# Nanobody variants against the Upf1 CH-rich domain

The target was the Upf1 CH-rich domain of the ATP-dependent helicase NAM7 from *Saccharomyces cerevisiae*.

Target sequence: SPSASDNSCAYCGIDSAKCVIKCNSCKKWFCNTKNGTSSSHIVNHLVLSHHNVVSLHPDSDLGDTVLECYNCGRKNVFLLGFVSAKSEAVVVLLCRIPCAQTKNANWDTDQWQPLIEDRQLLSWVAEQPTEEEKLKARLITPSQISKLEAKWRSN

Starting nanobody, numbered sequentially along the chain: EVQLVESGGGLVQPGGSLRLSCAASGFTFGDYQMSWVRQAPGKGLEWVATISSSGSWSDYVDSVKGRFTISRDNAKKSLYLQMNSLRAEDTAVYYCAKLAYVEPGEYELYRGQGTLVTVSS

Predicted complex (target, then binder):
């Protein structure tokens, strides 16, 4: 089974499997809510830490997977988006450059859409928490977030 | 096996309304978030709306916000899309959709045969 490590959002404590995203560089989890921030907690962390590789929770709808380009394997989530394959039986993630610009028989690159929009992951990649989950969350300020991120960088 | 059957499409004038339905079977419907996707003539699939497994939140592509409402009835294993203030650019085949993991960077798209919505100008 997975480690007994805490899979809750390192900022606010939300632990819903469908809402939390793992930063692969520091192994901490963050939810996809903007509660108290201008970006969702996962996006806020990635920007402040300069990290860019993420995994989904094993119990999420899309399962235990690292978000990566199907064609070349690049994992920088800020550069990733998605298209349907030309058969339309699958959705593939592609990096914006070069893979989404490369013509081939498998996908139509004109339909490419980024995974991060409006400072959060798309909701079908990572859910927003329910109102019940938000009630259990810690309130956290931008100042507290900055202190946490600075502490994590010094360790 | 996953089965999704869309219905409720048709021909409508601009400004009109339609309600799409999707009957789901072959999986525990209430455990999964669900989406509507659409395909306009000559274009690829566009993600339209998503609703959480419980129905506690939903989200929409900007072009339909305020006009479309996604909903679900888990007891009936059904997904719905209420479409109001329809525009010509909403003309498309609409699909009820569920994703499943296949491999890194690839997800299987389960959808039905779709239901055609035509908005004539």
């Amino acid at each position: 089974s997975p480690s007994a490590s805490d899979n809750s959002c390192a900022y606010c404590g939300i632990d819903s499997a469908k809402c939390v995203i793992k930063c692969n560089s520091c192994k901490k989890w963050f939810c996809n809510t903007k509660n108290g921030t201008s970006s969702s907690h996962i996006v806020n962390h990635l920007v402040l830490s300069h990290h860019n590789v993420v995994s989904l929770h094993p119990d999420s709808d899309l399962g235990d997977t690292v978000l990566e380009c199907y064609n070349c394997g690049r994992k920088n989530v800020f550069l990733l988006g998605f298209v349907s394959a030309k058969s339309e039986a699958v959705v593939v993630l592609l990096c914006r450059i070069p893979c989404a610009q490369t013509k081939n028989a498998n996908w139509d690159t004109d339909q490419w859409q980024p995974l991060i929009e409006d400072r959060q992951l798309l909701s079908w990649v990572a859910e927003q928490p329910t109102e019940e989950e938000k009630l259990k969350a810690r309130l956290i300020t931008p100042s507290q977030i900055s202190k946490l991120e600075a502490k994590w960088r010094s360790n | 096996e996953v089965q999704l059957v869309e219905s409720g499409g048709g021909l409508v004038q601009p400004g009109g309304s339609l309600r799409l339905s999707c009957a789901a079977s072959g999986f525990t419907f209430g455990d999964y978030q669900m989406s509507w996707v659409r395909q306009a003539p000559g274009k690829g699939l566009e993600w339209v709306a998503t609703i959480s497994s419980s129905g506690s939140w939903s989200d929409y592509v900007d072009s339909v916000k305020g006009r479309f409402t996604i909903s679900r009835d888990n007891a009936k294993k059904s997904l719905y899309l209420q479409m109001n203030s329809l525009r010509a650019e909403d003309t498309a085949v609409y699909y009820c959709a569920k994703l499943a993991y296949v491999e890194p960077g690839e997800y299987e798209l389960y959808r039905g045969q779709g239901t055609l919505v035509t908005v004539s100008s």

All structures and binding effects described here were computed, not measured.

## Trp57 to Thr, Glu106 to Leu and Tyr107 to Phe

The first step combined three binder replacements. In CDR2, Trp57 had rested against target Ser123 and Gln128. In CDR3, Glu106 had hydrogen-bonded to target Tyr70 and touched Val90 and Val92, while binder Tyr107 had contacted target Leu62 and Leu93.

Predicted binding was much stronger, and this variant became the baseline. Thr57 still touched target Gln128, Leu106 lay against target Tyr70 and Val90, and Phe107 retained the tyrosine's contacts, including a backbone hydrogen bond to target Val91. Less polar side chains probably suited this hydrophobic patch, although the step did not separate their contributions.

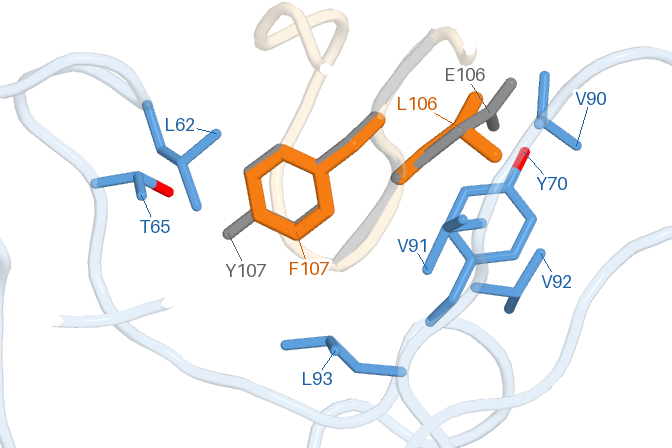
Binder Tyr107 to Phe and Glu106 to Leu (old side chains gray, new orange) near target Leu62, Tyr70, Val90 and Leu93 (blue). Dashes in these pictures mark polar contacts in a single prediction; the description keeps to bonds found in a majority of the models.

## Phe107 to Tyr

Binder Phe107, seated against target Leu62 and Leu93, was returned to tyrosine. Predicted affinity fell, so phenylalanine stayed. Tyrosine made the same contacts, suggesting that its hydroxyl was costly to remove from water among nonpolar neighbours.

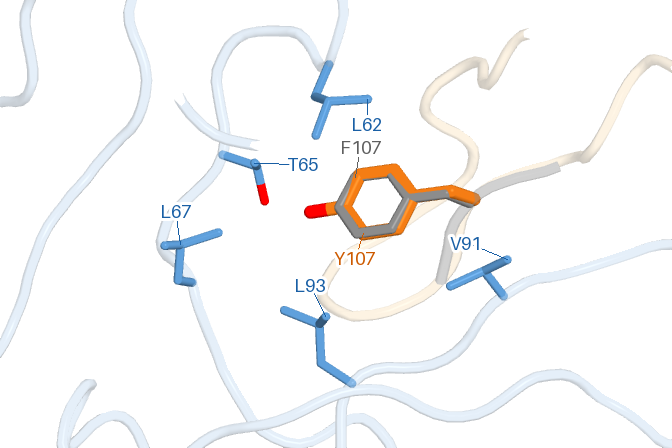
Binder Phe107 to Tyr beside target Leu62, Val91 and Leu93.

## Glu103 to Pro

Proline replaced CDR3 Glu103, which had leaned on target Tyr70. The modelled interface deteriorated sharply, and the replacement was dropped. Pro103 made no stable target contact, and binder Trp47 and Leu99 lost contact with target Val91. Proline's constrained backbone may have shifted the loop as well as removing its reach to the tyrosine.

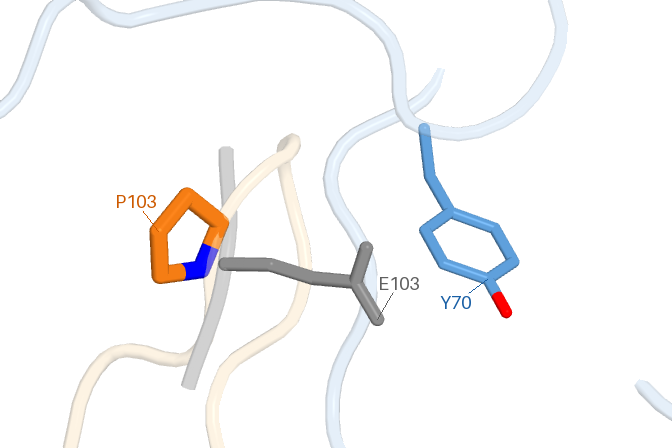
Binder Glu103 to Pro with target Tyr70.

## Ser53 to Ala

CDR2 Ser53, a hydrogen-bond partner of target Lys18, became alanine. This variant was predicted to bind slightly more tightly and became the baseline. Ala53 only grazed target Lys18 and Glu127. The hydrogen bond was apparently dispensable, but the contacts did not explain the gain.

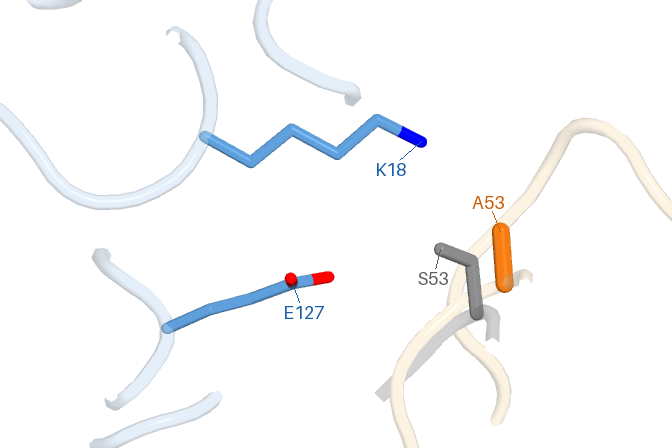
Binder Ser53 to Ala near target Lys18 and Glu127.

## Tyr32 to Glu, Gln33 to Pro and Glu103 to Ser

This step altered CDR1 and CDR3 together. Binder Tyr32 had brushed target Lys18 and Asp61, and binder Glu103 had touched target Tyr70. Binder Gln33 had lain against target Asp61 and Trp124, hydrogen-bonding to the former through its backbone and to the latter's backbone through its side chain.

Predicted binding was far weaker, and the baseline stood. Glu32 had no steady partner, Pro33 merely touched target Asp61, and Ser103 scarcely reached target Tyr70. Proline lacks the amide hydrogen needed to donate a backbone bond, a plausible cause, though any of the replacements could have contributed.

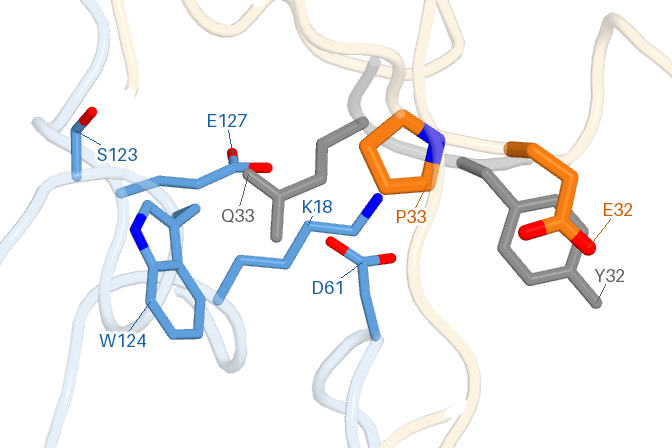
Binder Gln33 to Pro and Tyr32 to Glu with target Lys18, Asp61 and Trp124.

## Tyr101 to Leu

Leucine replaced CDR3 Tyr101, which had contacted target Thr65. Predicted affinity was essentially unchanged, and tyrosine was retained. Leu101 met the same threonine, so this contact apparently did not require an aromatic ring.

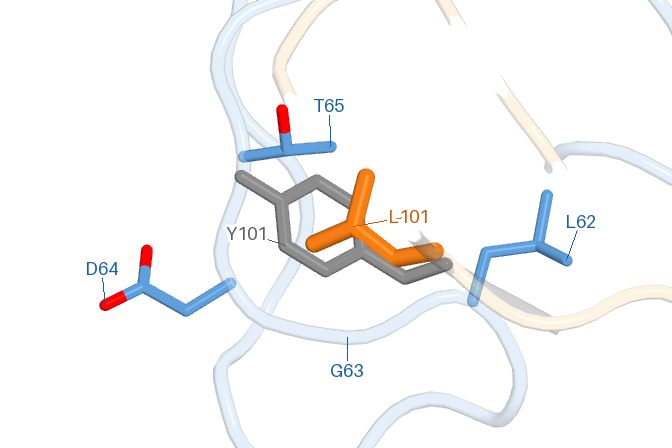
Binder Tyr101 to Leu beside target Leu62 and Thr65.

## Gln33 to Asn, Ala53 to Lys and Leu109 to Tyr

Before these replacements, binder Gln33 had bridged target Asp61 and Trp124, and binder Ala53 had lightly touched target Lys18 and Glu127. CDR3 Leu109 had formed a backbone hydrogen bond with target Ala89 and contacted Val90 and Val91.

The combination was expected to reduce affinity greatly and was discarded. Asn33 bonded to target Asp61 but lost Trp124. Lys53 formed a salt bridge with target Asp61, and Tyr109 kept its backbone bond but left target Val90. Lost nonpolar contact may have outweighed the new charge pair, although no replacement was tested alone.

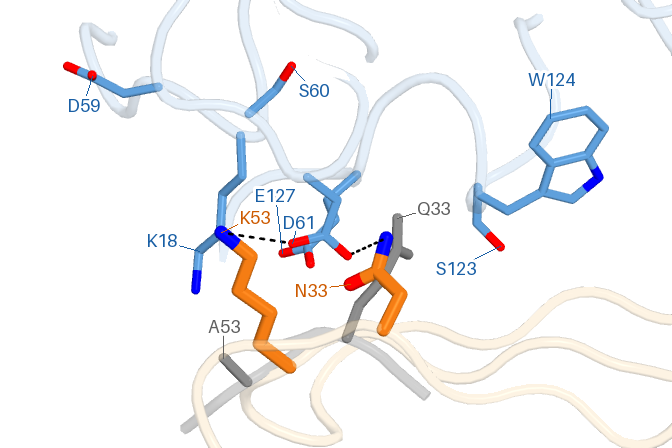
Binder Gln33 to Asn and Ala53 to Lys among target Lys18, Asp61, Trp124 and Glu127.

## Glu103 to Arg

Arginine reversed the charge of binder Glu103, next to target Tyr70. The modelled interface was about as good as before, and glutamate stayed. Arg103 also rested on the tyrosine, suggesting that a long side chain reaching the ring mattered more than its charge.

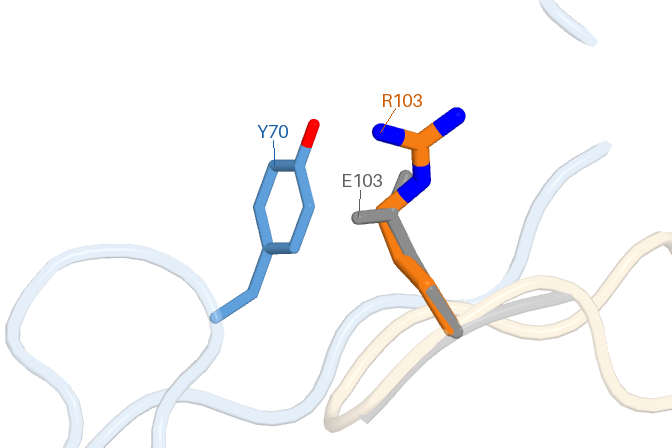
Binder Glu103 to Arg with target Tyr70.

## Gln33 to Val

Binder Gln33, hydrogen-bonded to target Asp61 and Trp124, was exchanged for valine. Predicted binding hardly changed, leaving the baseline in place. Val33 preserved the backbone bond to target Asp61 and touched Trp124 and Glu127. The glutamine's side-chain hydrogen bond therefore seemed replaceable.

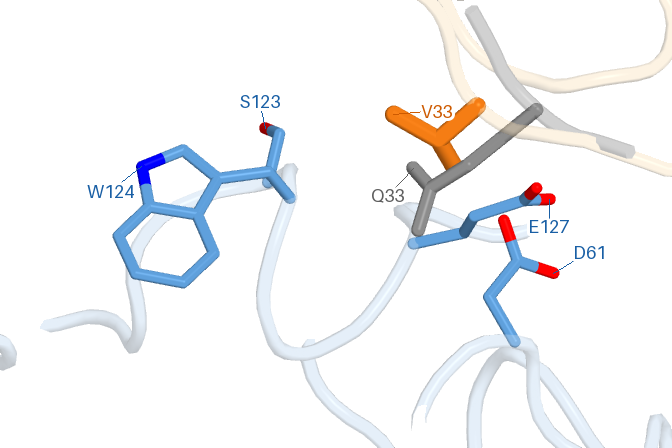
Binder Gln33 to Val near target Asp61, Trp124 and Glu127.

## Tyr32 to His

Histidine replaced binder Tyr32, which had made only glancing contact with target Lys18 and Asp61. Predicted affinity rose slightly, and the replacement was carried forward. His32 just brushed target Asp61, while neighbouring binder Gln33 gained a hydrogen bond to target Glu127, so the benefit may have been indirect.

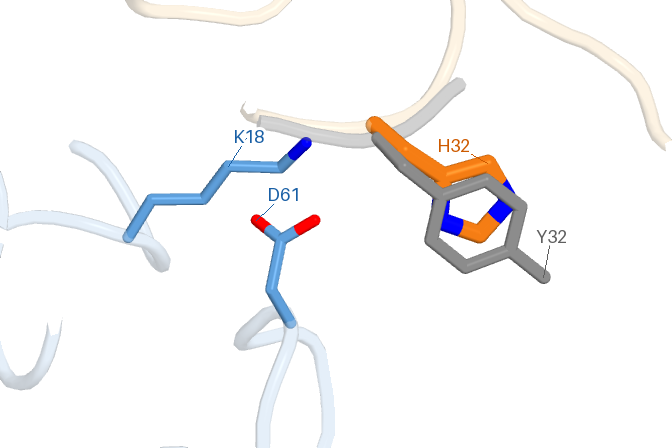
Binder Tyr32 to His near target Lys18 and Asp61.

## Gln33 to Thr, Ala53 to Ser and Glu108 to Arg

In this baseline, binder Gln33 bonded to target Asp61 and Glu127 and touched Trp124. The other replaced residues made marginal contacts: Ala53 with target Lys18 and Glu127, and CDR3 Glu108 with target Ala89.

The modelled interface improved, and all three replacements entered the baseline. Thr33 kept the backbone bond and hydrogen-bonded through its hydroxyl to target Asp61 and Glu127. Ser53 bonded to target Glu127 through both backbone and side chain, while Arg108 only skimmed target Ala89 and Val90. Small hydroxyl donors plausibly suited these acidic residues. Since alanine had earlier been slightly preferred at binder position 53, any benefit from serine probably depended on its neighbours.

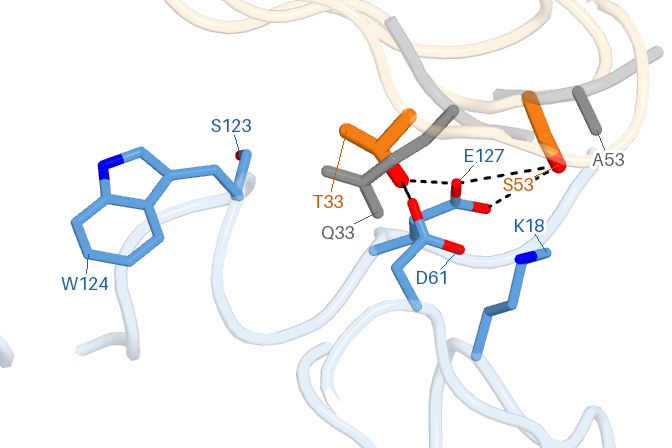
Binder Gln33 to Thr and Ala53 to Ser among target Lys18, Asp61, Trp124 and Glu127.

## Asp31 to Leu

CDR1 Asp31, whose backbone hydrogen-bonded to target Lys18, became leucine. The variant was predicted to bind more weakly and was set aside. Leu31 kept that bond, but binder Thr57 and Asp59 lost hydrogen bonds to target Gln128 and Ser123, respectively. Aspartate may have better suited a solvent-facing position near lysine, although the local contacts offered no clear explanation.

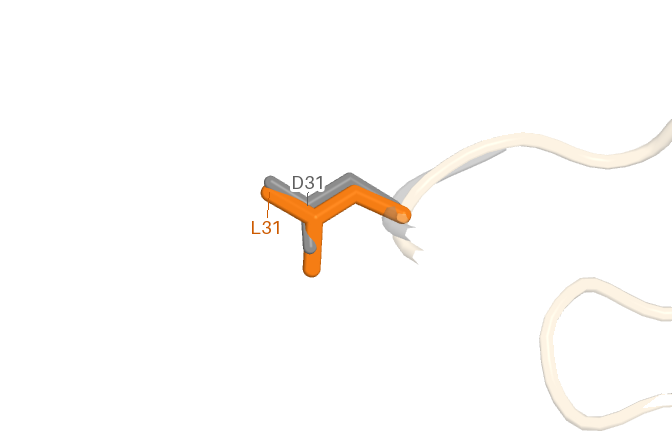
Binder Asp31 to Leu, with no target residue close enough to be drawn.

## Asp59 to Thr

Threonine replaced CDR2 Asp59, which had hydrogen-bonded to target Ser123. Predicted affinity stayed about level, and aspartate was kept. Thr59 bonded to and lay against the same serine, suggesting that a neutral polar group could serve equally well.

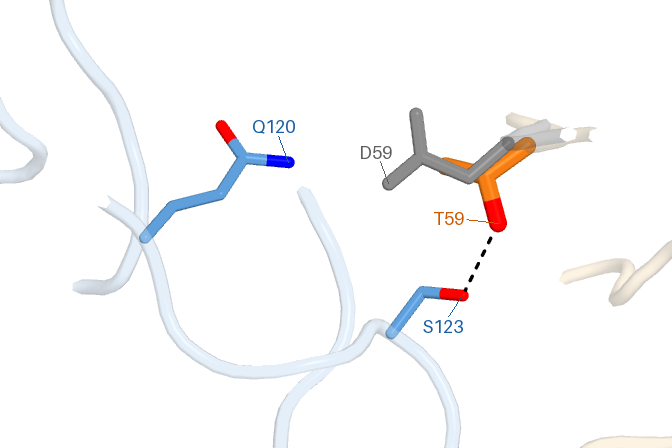
Binder Asp59 to Thr beside target Gln120 and Ser123.

## Ser52 to Tyr, Ser53 to Asp and Leu106 to Tyr

These replacements enlarged side chains in CDR2 and CDR3. Binder Ser52 had touched target Glu127, binder Ser53 had bonded to that glutamate and contacted target Lys18, and binder Leu106 had lain against target Tyr70 and Val90.

Predicted affinity fell steeply, and none of the three was retained. Tyr52 reached target Gln128 and Thr130, Asp53 traded its bonds to target Glu127 for a salt bridge with Lys18, and Tyr106 extended to target Glu88, Val92 and Trp107. Binder Asp31 lost its backbone bond to target Lys18. Despite the new contacts, repulsion from target Glu127 or displacement by the bulky rings may have spoiled the fit.

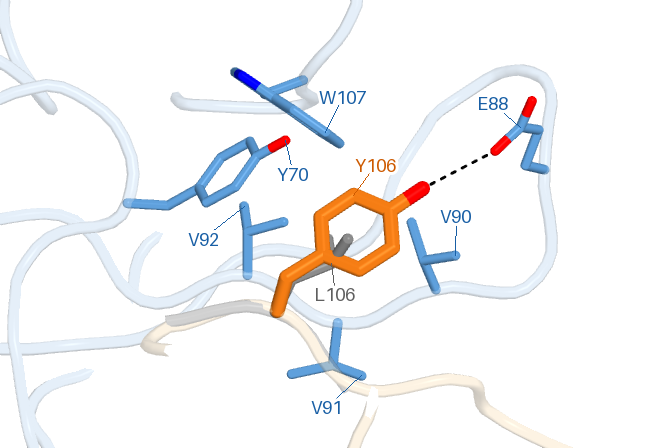
Binder Leu106 to Tyr among target Tyr70, Glu88, Val90, Val92 and Trp107.

## The resulting design and the target's preferences

The best design overall carried Tyr32 to His, Gln33 to Thr, Trp57 to Thr, Glu106 to Leu, Tyr107 to Phe and Glu108 to Arg. Its interface was confidently modelled, and it was predicted to bind far more tightly than the starting nanobody.

Final sequence: EVQLVESGGGLVQPGGSLRLSCAASGFTFGDHTMSWVRQAPGKGLEWVATISSSGSTSDYVDSVKGRFTISRDNAKKSLYLQMNSLRAEDTAVYYCAKLAYVEPGLFRLYRGQGTLVTVSS

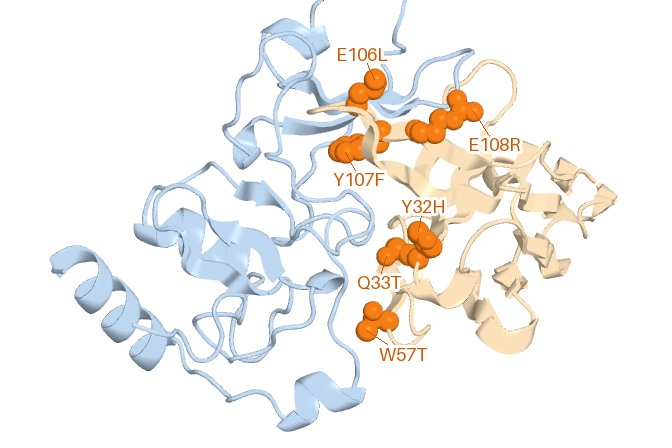
The whole final complex, with the target pale blue, the binder pale orange and side chains differing from the start as orange spheres.

The predictions favoured a CDR3 running along the target's strand, with the backbones of binder Gly105, Phe107 and Leu109 bonded to target Leu93, Val91 and Ala89. Nonpolar side chains surrounded this pairing. Phenylalanine was preferred to tyrosine at binder position 107, while Leu106 was supported only in combination. Binder Trp47 and Leu99, never varied, covered target Val91 and Trp124. Binder position 103 accepted a long side chain of either charge against target Tyr70.

At the polar patch, the predictions favoured a backbone bond from binder position 33 to target Asp61, with small residues at 33 and 53, best as threonine and serine bonded to target Glu127. They also preferred aspartate to leucine at binder position 31 and, slightly, histidine to tyrosine at 32, whereas 59 tolerated threonine and 101 leucine. They disfavoured proline at 103, along with the combinations that placed proline or asparagine at 33, a charge at 53, or tyrosine at 52, 106 or 109.